Q: The target is a nuclear transport factor 2 family protein from Emcibacter, possibly just one domain of it: MTTEMTGEEKRAIEWYCQQLLNRITNLLDQGRWQELADCYTEDATLARPSDPDNPFRGRAEILASLEARPPRTTCHLLTNSMFEVKSPTEVLAFSRVLLISGDAGNGGAIETANPLLVGSFTDELKKTGEGWQIHNRQGSIDIKYNPQTS

The starting design is a 68-residue minibinder: SREVNIQTKELRDYANEQGIDISEKVPSPSSGMSKEELLANAKELDEKYKDMPNLQMMIRRLIELLEQ

Predicted starting complex, target first:
Amino acid sequence: MTTEMTGEEKRAIEWYCQQLLNRITNLLDQGRWQELADCYTEDATLARPSDPDNPFRGRAEILASLEARPPRTTCHLLTNSMFEVKSPTEVLAFSRVLLISGDAGNGGAIETANPLLVGSFTDELKKTGEGWQIHNRQGSIDIKYNPQTS
Amino acid sequence: SREVNIQTKELRDYANEQGIDISEKVPSPSSGMSKEELLANAKELDEKYKDMPNLQMMIRRLIELLEQ
């Protein structure tokens, strides 16, 4: 016998999942690597756009990848999120992401000639004893927009 | 090694952020490029990008790992 979730239950789950993605995105830009790694399940996978066929596997490897990053300023704008609630504990998500980046600043606005990168995240989210977390994230870069520079 | 793979992936990702294509010289770890060829390529990139401190730092870290 199958029982479908109510519309209210689905909306609540979608809201919590959106808050997770917002938190992850802000933690990424803030360089808060341990907190960001904790948003992944213990056995999560993360495929970066630059190497889609060779994902990081496990929270420890994901943390190591974040810690290998140089100091820099990033702004990831996550938008157009769509959620498919599969069960009370499993959600598939798709989001667009715009990344603007440059060198590390001293607290003021920075100037950058880096390209604007438009991509997407395809996510499997799971509710565990630690709350909603990313179990699988696959990223892509779909558009590189190079502003004209001198 | 696992450390080389991590550094290769992060270097490639960072280069993309900078608008720099290094994929021929530093391909995906799954490409099967030899350690010796990757080291030679990384040394070439180190000289080429000497005016980009963060990129050079990541390249030099890759060289260090390859020379272990």
């Amino acid at each position: 016998m199958t029982t479908e979730m109510t519309g209210e239950e689905k909306r609540a789950i979608e809201w919590y999942c959106q808050q997770l993605l917002n938190r992850i995105t802000n933690l990424l830009d803030q360089g808060r690597w341990q907190e960001l790694a904790d948003c992944y399940t213990e056995d999560a996978t993360l495929a970066r756009p630059s190497d889609p066929d060779n994902p990081f596997r496990g929270r420890a490897e994901i943390l190591a990848s974040l810690e290998a990053r140089p100091p820099r300023t990033t702004c990831h704008l996550l938008t157009n999120s769509m959620f498919e609630v599969k069960s009370p504990t499993e959600v598939l998500a798709f989001s667009r992401v715009l990344l603007i980046s440059g060198d590390a600043g001293n607290g003021g606005a920075i100037e950058t000639a880096n390209p604007l990168l438009v991509g997407s995240f395809t996510d499997e989210l799971k509710k565990t004893g630690e709350g909603w977390q990313i179990h699988n994230r696959q990223g892509s870069i779909d558009i590189k927009y190079n502003p004209q520079t001198s | 090694s696992r450390e080389v793979n991590i550094q290769t992936k992060e270097l490639r990702d960072y280069a993309n952020e900078q608008g720099i294509d290094i994929s021929e010289k530093v391909p995906s770890p799954s490409s099967g490029m030899s350690k010796e060829e990757l080291l030679a390529n990384a040394k070439e990139l180190d000289e080429k990008y000497k005016d980009m401190p963060n990129l050079q730092m990541m390249i030099r870290r890759l060289i260090e790992l390859l020379e272990q």

How does it sit?

A: These structures and outcomes are all model predictions, so experiments could show different effects on binding. The binder's first helix makes most of the contacts. Its I6 rests against target F56, E61, A64 and S65, while its E10, D13 and E17 form salt bridges with target arginines. The binder's third helix leans on target P70.

Q: What does K9->E + N54->D do to the binder?

A: It ranks lower. Binder K9 lies against target D51, N54 and F56, and binder N54 hydrogen-bonds to the backbone of target P71. The variant has no reliable placement; an acid near D51 may be repelled.

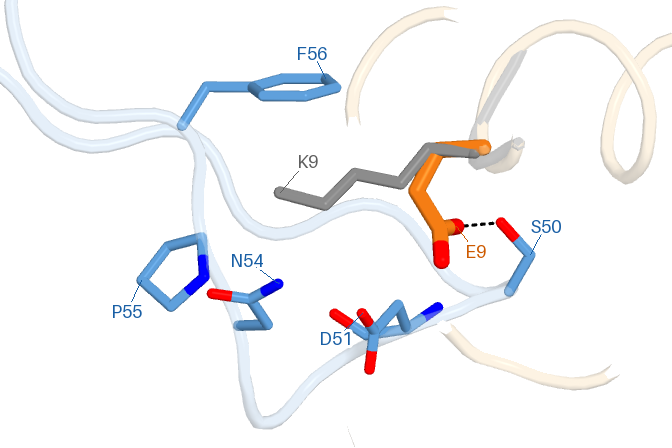
K9->E beside target D51, N54 and F56, with the old side chain gray, the new one orange and target residues blue. Here and below, any dashes link polar atoms that lie close in one sampled model; the text follows the consensus of the predictions, so the two can differ.

Q: And K9->N + E10->R?

A: The modelled interaction gets much weaker. Binder E10 pairs with target R48 and R69, so arginine could bring like charges together, while asparagine shortens the reach of position 9. With the pose uncertain, both explanations are inferences.

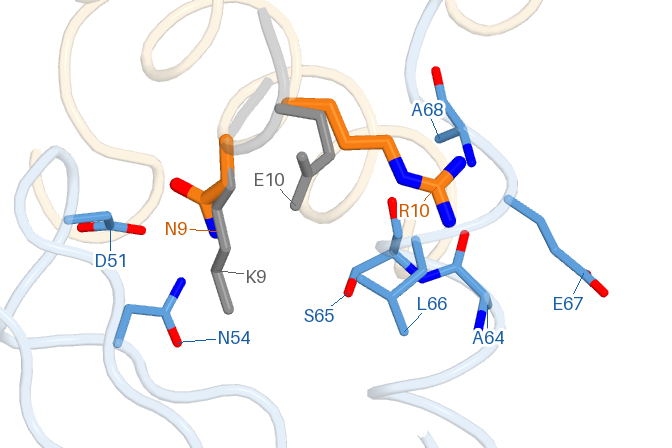
K9->N + E10->R overlaid on the earlier pose, near target D51, N54 and S65.

Q: How does E10->D + E17->L fare?

A: It underperforms badly in silico, with no dependable pose. Binder E17 forms a salt bridge with target R72, which leucine cannot do. Aspartate keeps the charge at position 10 but shortens the side chain.

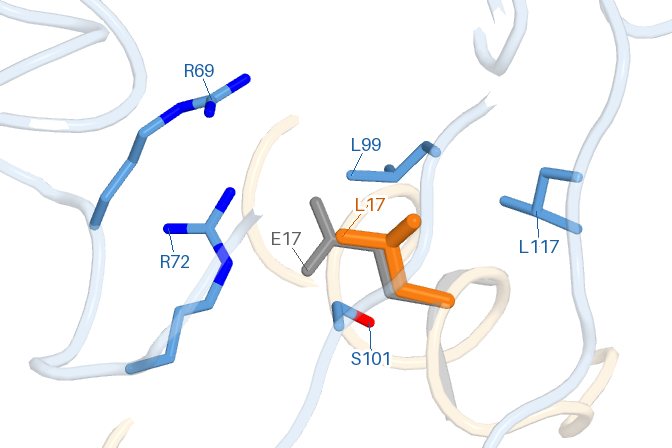
E17->L placed on the earlier pose, near target R72, L99 and L117.

Q: What about R12->M + E17->D?

A: That pair is far inferior by the score. Methionine cannot replace the side-chain hydrogen bond from binder R12 to the backbone of target S50, and aspartate may fall short of target R72. The new contacts are uncertain.

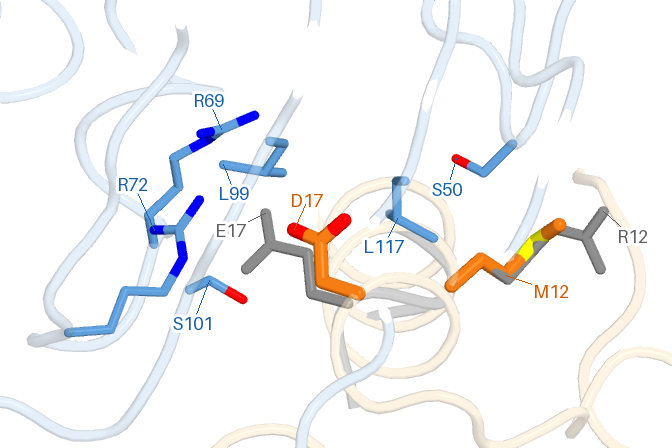
R12->M + E17->D superimposed on the earlier pose, with target S50 and R72.

Q: What happens with Y14->V + N54->W?

A: It is expected to hurt greatly. Binder Y14 and N54 both lie against target P70, and Y14 also meets target R72. No trustworthy pose emerges; valine may cover too little of this loop, or tryptophan may crowd it.

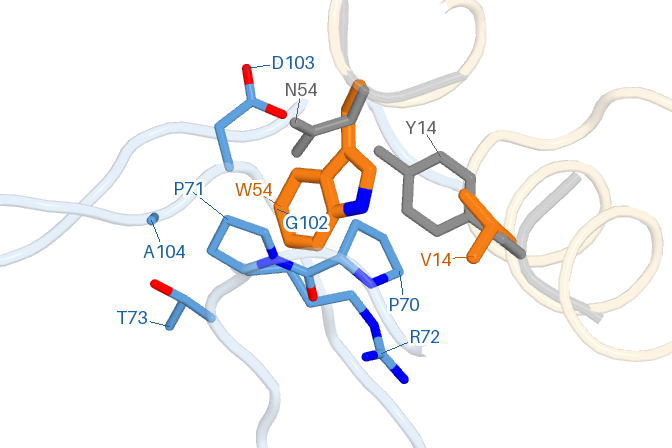
Y14->V + N54->W on the earlier pose, beside target P70, P71 and R72.

Q: And I6->R + Q18->Y?

A: This step ranks much lower and leaves the docking unresolved. Arginine puts a long, charged chain where binder I6 fits against target F56 and A64, plausibly spoiling nonpolar packing. Binder Q18 only grazes target N114 and P115.

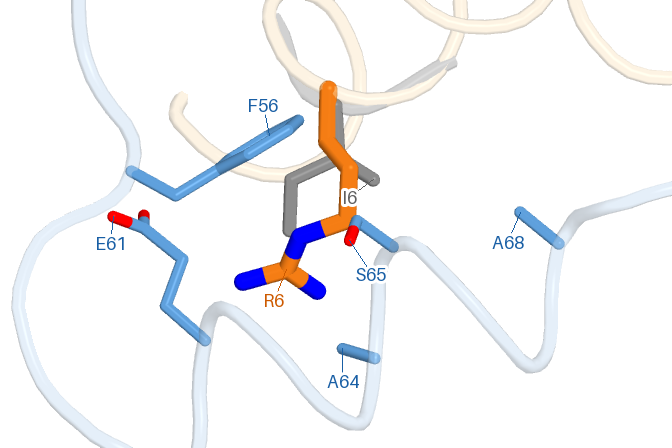
I6->R overlaid on the earlier pose, near target F56, E61 and A64.

Q: What comes of R12->S + N54->I?

A: The modelled interaction gets weaker, and the placement is unclear. Binder R12 and N54 hydrogen-bond to the target backbone at S50 and P71, respectively. Serine may be too short for its bond, and isoleucine's side chain cannot make one.

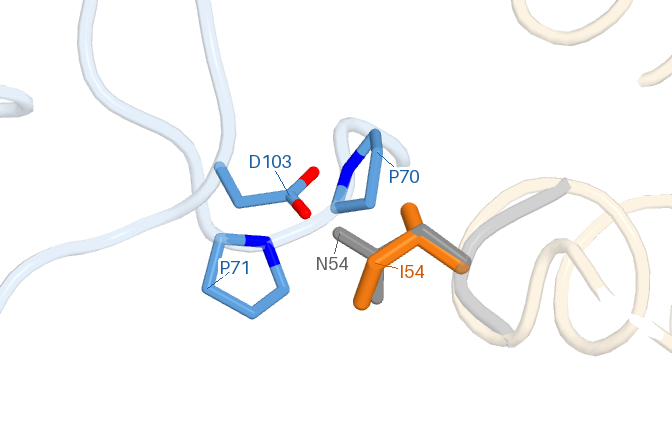
N54->I placed on the earlier pose, beside target P70 and P71.

Q: How about Q7->M + S23->K?

A: It ranks higher and becomes the current lead. Binder Q7 only brushes target A68, whereas methionine packs against it, a natural match for alanine's methyl group. Binder E10 gains contact with target F56, and Y14 with target R69, while N16 leaves target I141. Position 23 has no steady contact either way, so methionine is the likelier contributor, though it isn't tested alone.

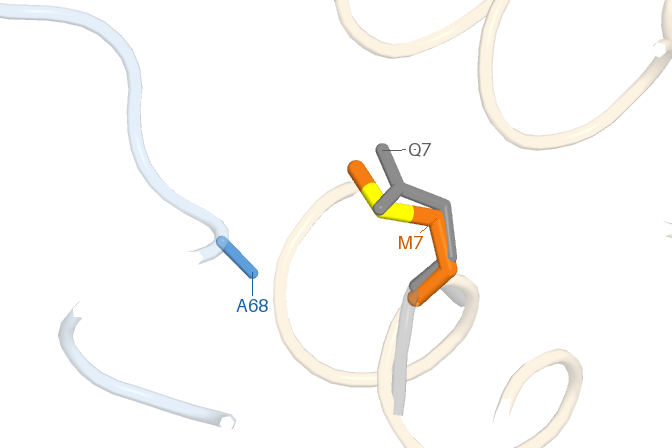
Q7->M beside target A68.

Q: On that lead, what does I6->N + G19->P do?

A: It is expected to hurt a great deal. Asparagine makes the binder's nonpolar contact at position 6 polar, and proline restricts a binder loop that skims target P115. Either might explain the loss of a well-defined pose.

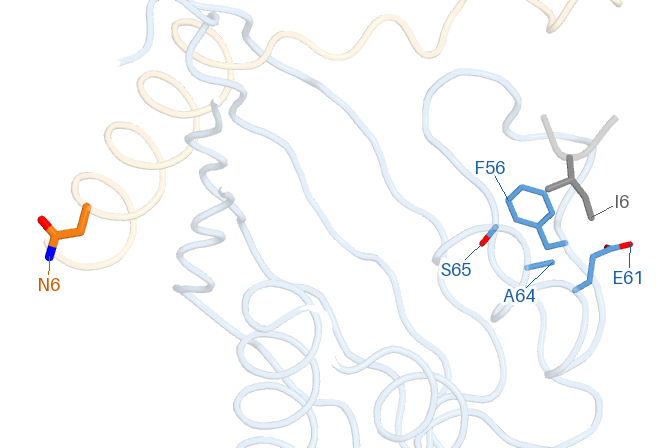
I6->N superimposed on the earlier pose, near target F56, A64 and S65.

Q: And I6->M + Q18->R?

A: By the score it is far inferior, without a reliable pose. Methionine is still nonpolar, so isoleucine's branched shape may matter against target A64 and S65. The arginine at binder position 18 could equally be responsible.

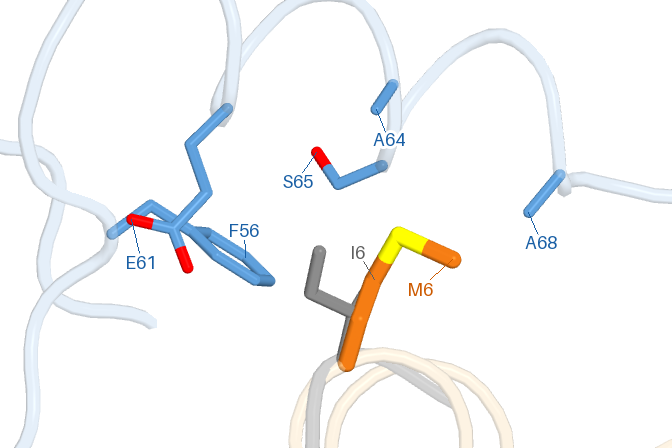
I6->M with target F56, E61, A64 and S65.

Q: What about E10->S + D13->G?

A: The pair outperforms the current lead in silico and replaces it. Binder E10 gives up its salt bridges to target R48 and R69, leaving serine in only light contact. Binder D13 touches target R48 and hydrogen-bonds to S50; glycine keeps a backbone bond to S50.

Meanwhile, binder K9 gains a salt bridge with target E61, and R12 gains one with target D51. Binder I6 loses target F56, and K9 and R12 lose their earlier bonds to the target backbone. Smaller side chains may let the helix resettle into better charge pairings.

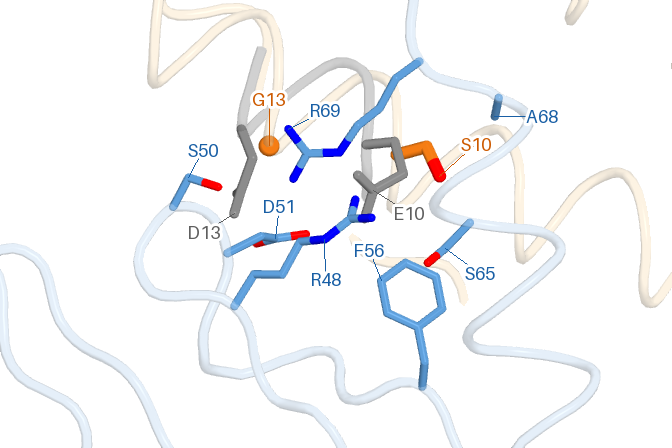
E10->S + D13->G near target R48, S50 and R69.

Q: From there, how does S28->L + M58->I do?

A: It ranks far lower, and its position on the target is uncertain. Binder S28 now hydrogen-bonds to target N54, which leucine's side chain cannot do. Binder M58 rests on target P70, and isoleucine may not reach as well.

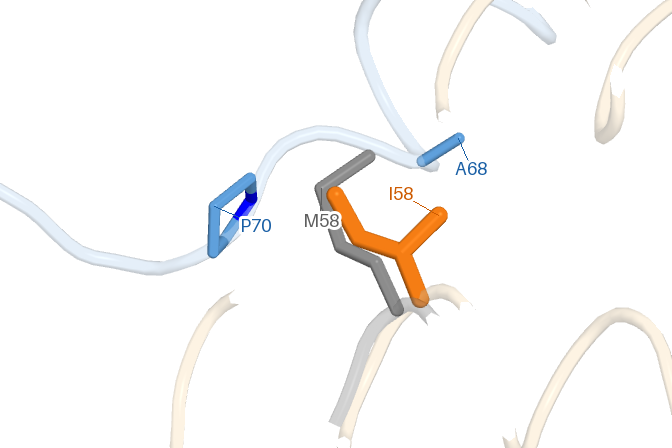
M58->I beside target A68 and P70.

Q: And G13->R + E17->I?

A: The modelled interaction becomes much weaker. In the current lead, binder G13 and E17 both hydrogen-bond to target S50, and E17 pairs with target R72. Isoleucine removes that charge, and arginine adds bulk near target R48, though no dependable pose confirms either cause.

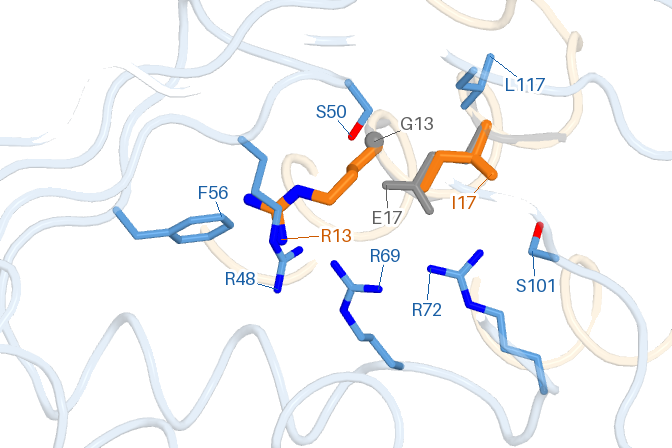
G13->R + E17->I overlaid on the earlier pose, near target R48, S50 and R72.

Q: What does K9->I + R12->L give?

A: It underperforms heavily in silico. Binder I9 packs against target D51, N54 and F56, but L12 scarcely reaches D51. The salt bridges to target E61 and D51 vanish, as do hydrogen bonds to the target's P55 backbone and from binder G13 and E17 to target S50. Binder I6 regains target F56 and R2 packs against target E61, yet added packing apparently cannot replace those polar links.

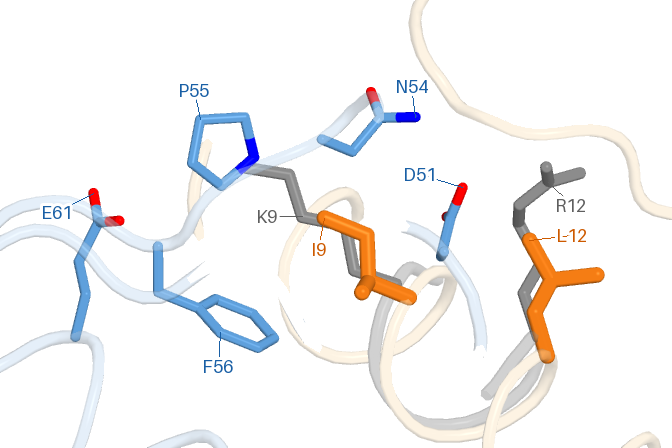
K9->I + R12->L with target D51, F56 and E61.

Q: How about P29->A + M58->I?

A: It is far inferior by the score, with no settled pose. Binder P29 only grazes target N54 but may stiffen its own loop. M58->I recurs here, casting suspicion on the fit against target P70 without isolating it.

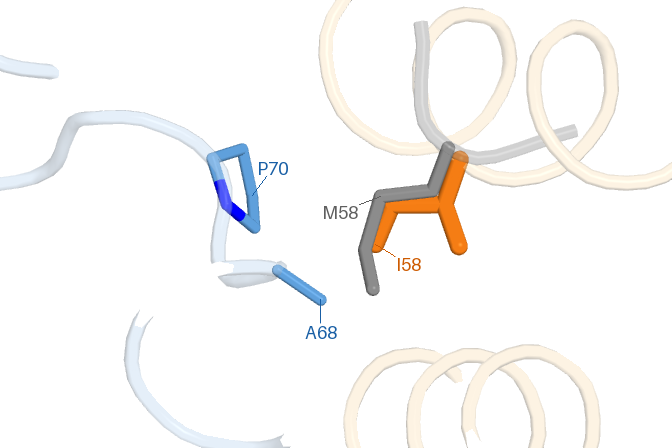
M58->I near target A68 and P70.

Q: And Q18->M + S30->D?

A: This step is expected to help, and it becomes the current lead. Binder Q18 hydrogen-bonds to target N114 at this stage; methionine packs against that residue instead. Binder position 30 stays without steady contact, and G13 loses its bond to target S50. These contacts don't clearly explain the gain.

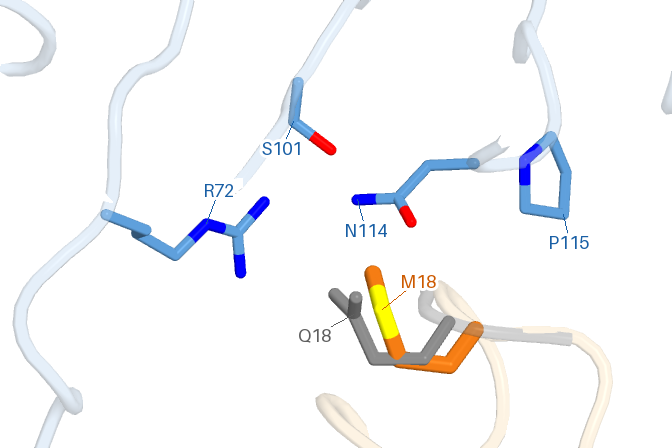
Q18->M near target N114 and P115.

Q: What happens with K9->P + M58->F?

A: It ranks much lower and cannot be placed reliably. Proline removes the binder lysine that pairs with target E61 and probably distorts the first helix. Phenylalanine puts a rigid ring where flexible methionine meets target P70.

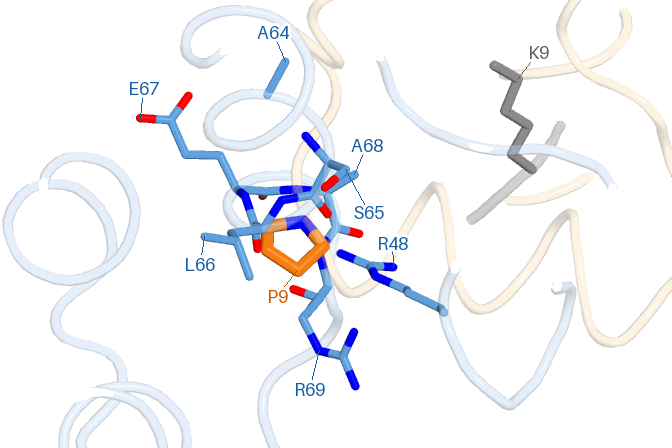
K9->P placed on the earlier pose, near target A64, S65 and A68.

Q: And E17->R + M18->N?

A: The modelled interaction gets far weaker. Arginine reverses the binder's charge facing target R72, probably causing repulsion, and asparagine may lose methionine's packing on target N114. The resulting pose is uncertain.

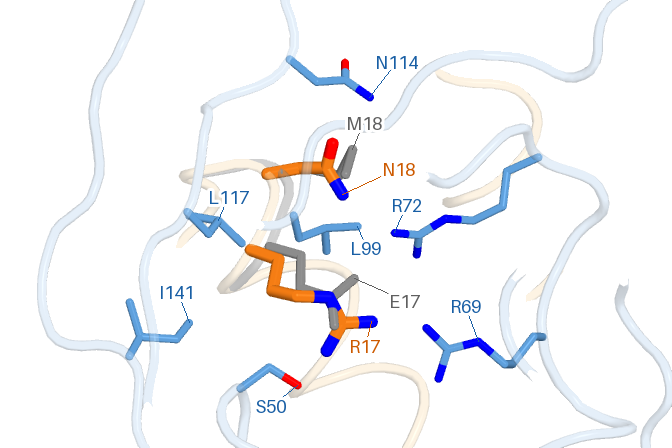
E17->R + M18->N on the earlier pose, near target S50, R72 and N114.

Q: Which design is best overall?

A: The one carrying Q7->M + S23->K, E10->S + D13->G and Q18->M + S30->D. It ranks far higher than the start and has a confidently predicted interface: SREVNIMTKSLRGYANEMGIDIKEKVPSPDSGMSKEELLANAKELDEKYKDMPNLQMMIRRLIELLEQ

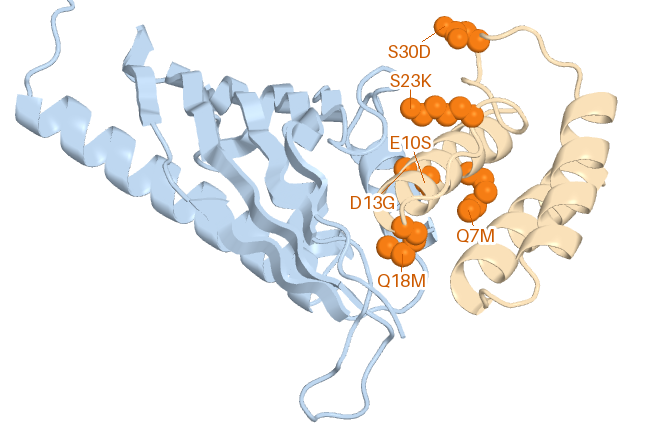
The whole final complex, with the target pale blue, the binder pale orange and side chains that differ from the start as orange spheres.

Q: What does this target want from a binder?

A: Substitutions came in pairs, so individual preferences are inferred. The predictions favor a helix with well-placed charges: binder R2 and K9 against target E61, R12 against D51, and E17 against R72.

They favor nonpolar packing from binder I6 and M7 on the target's A64 to A68 stretch, M18 on target N114, and Y14, M57 and M58 around target P70. Small residues suit binder positions 10 and 13 together, and polar binder N16, S28 and N54 supply hydrogen bonds.

They disfavor removing or reversing the charges at binder positions 9, 12 and 17, shortening E17, or putting proline in the first helix. Even nonpolar replacements for binder I6 and M58 appear only in lower-ranking designs, so shape seems to matter as well as chemistry.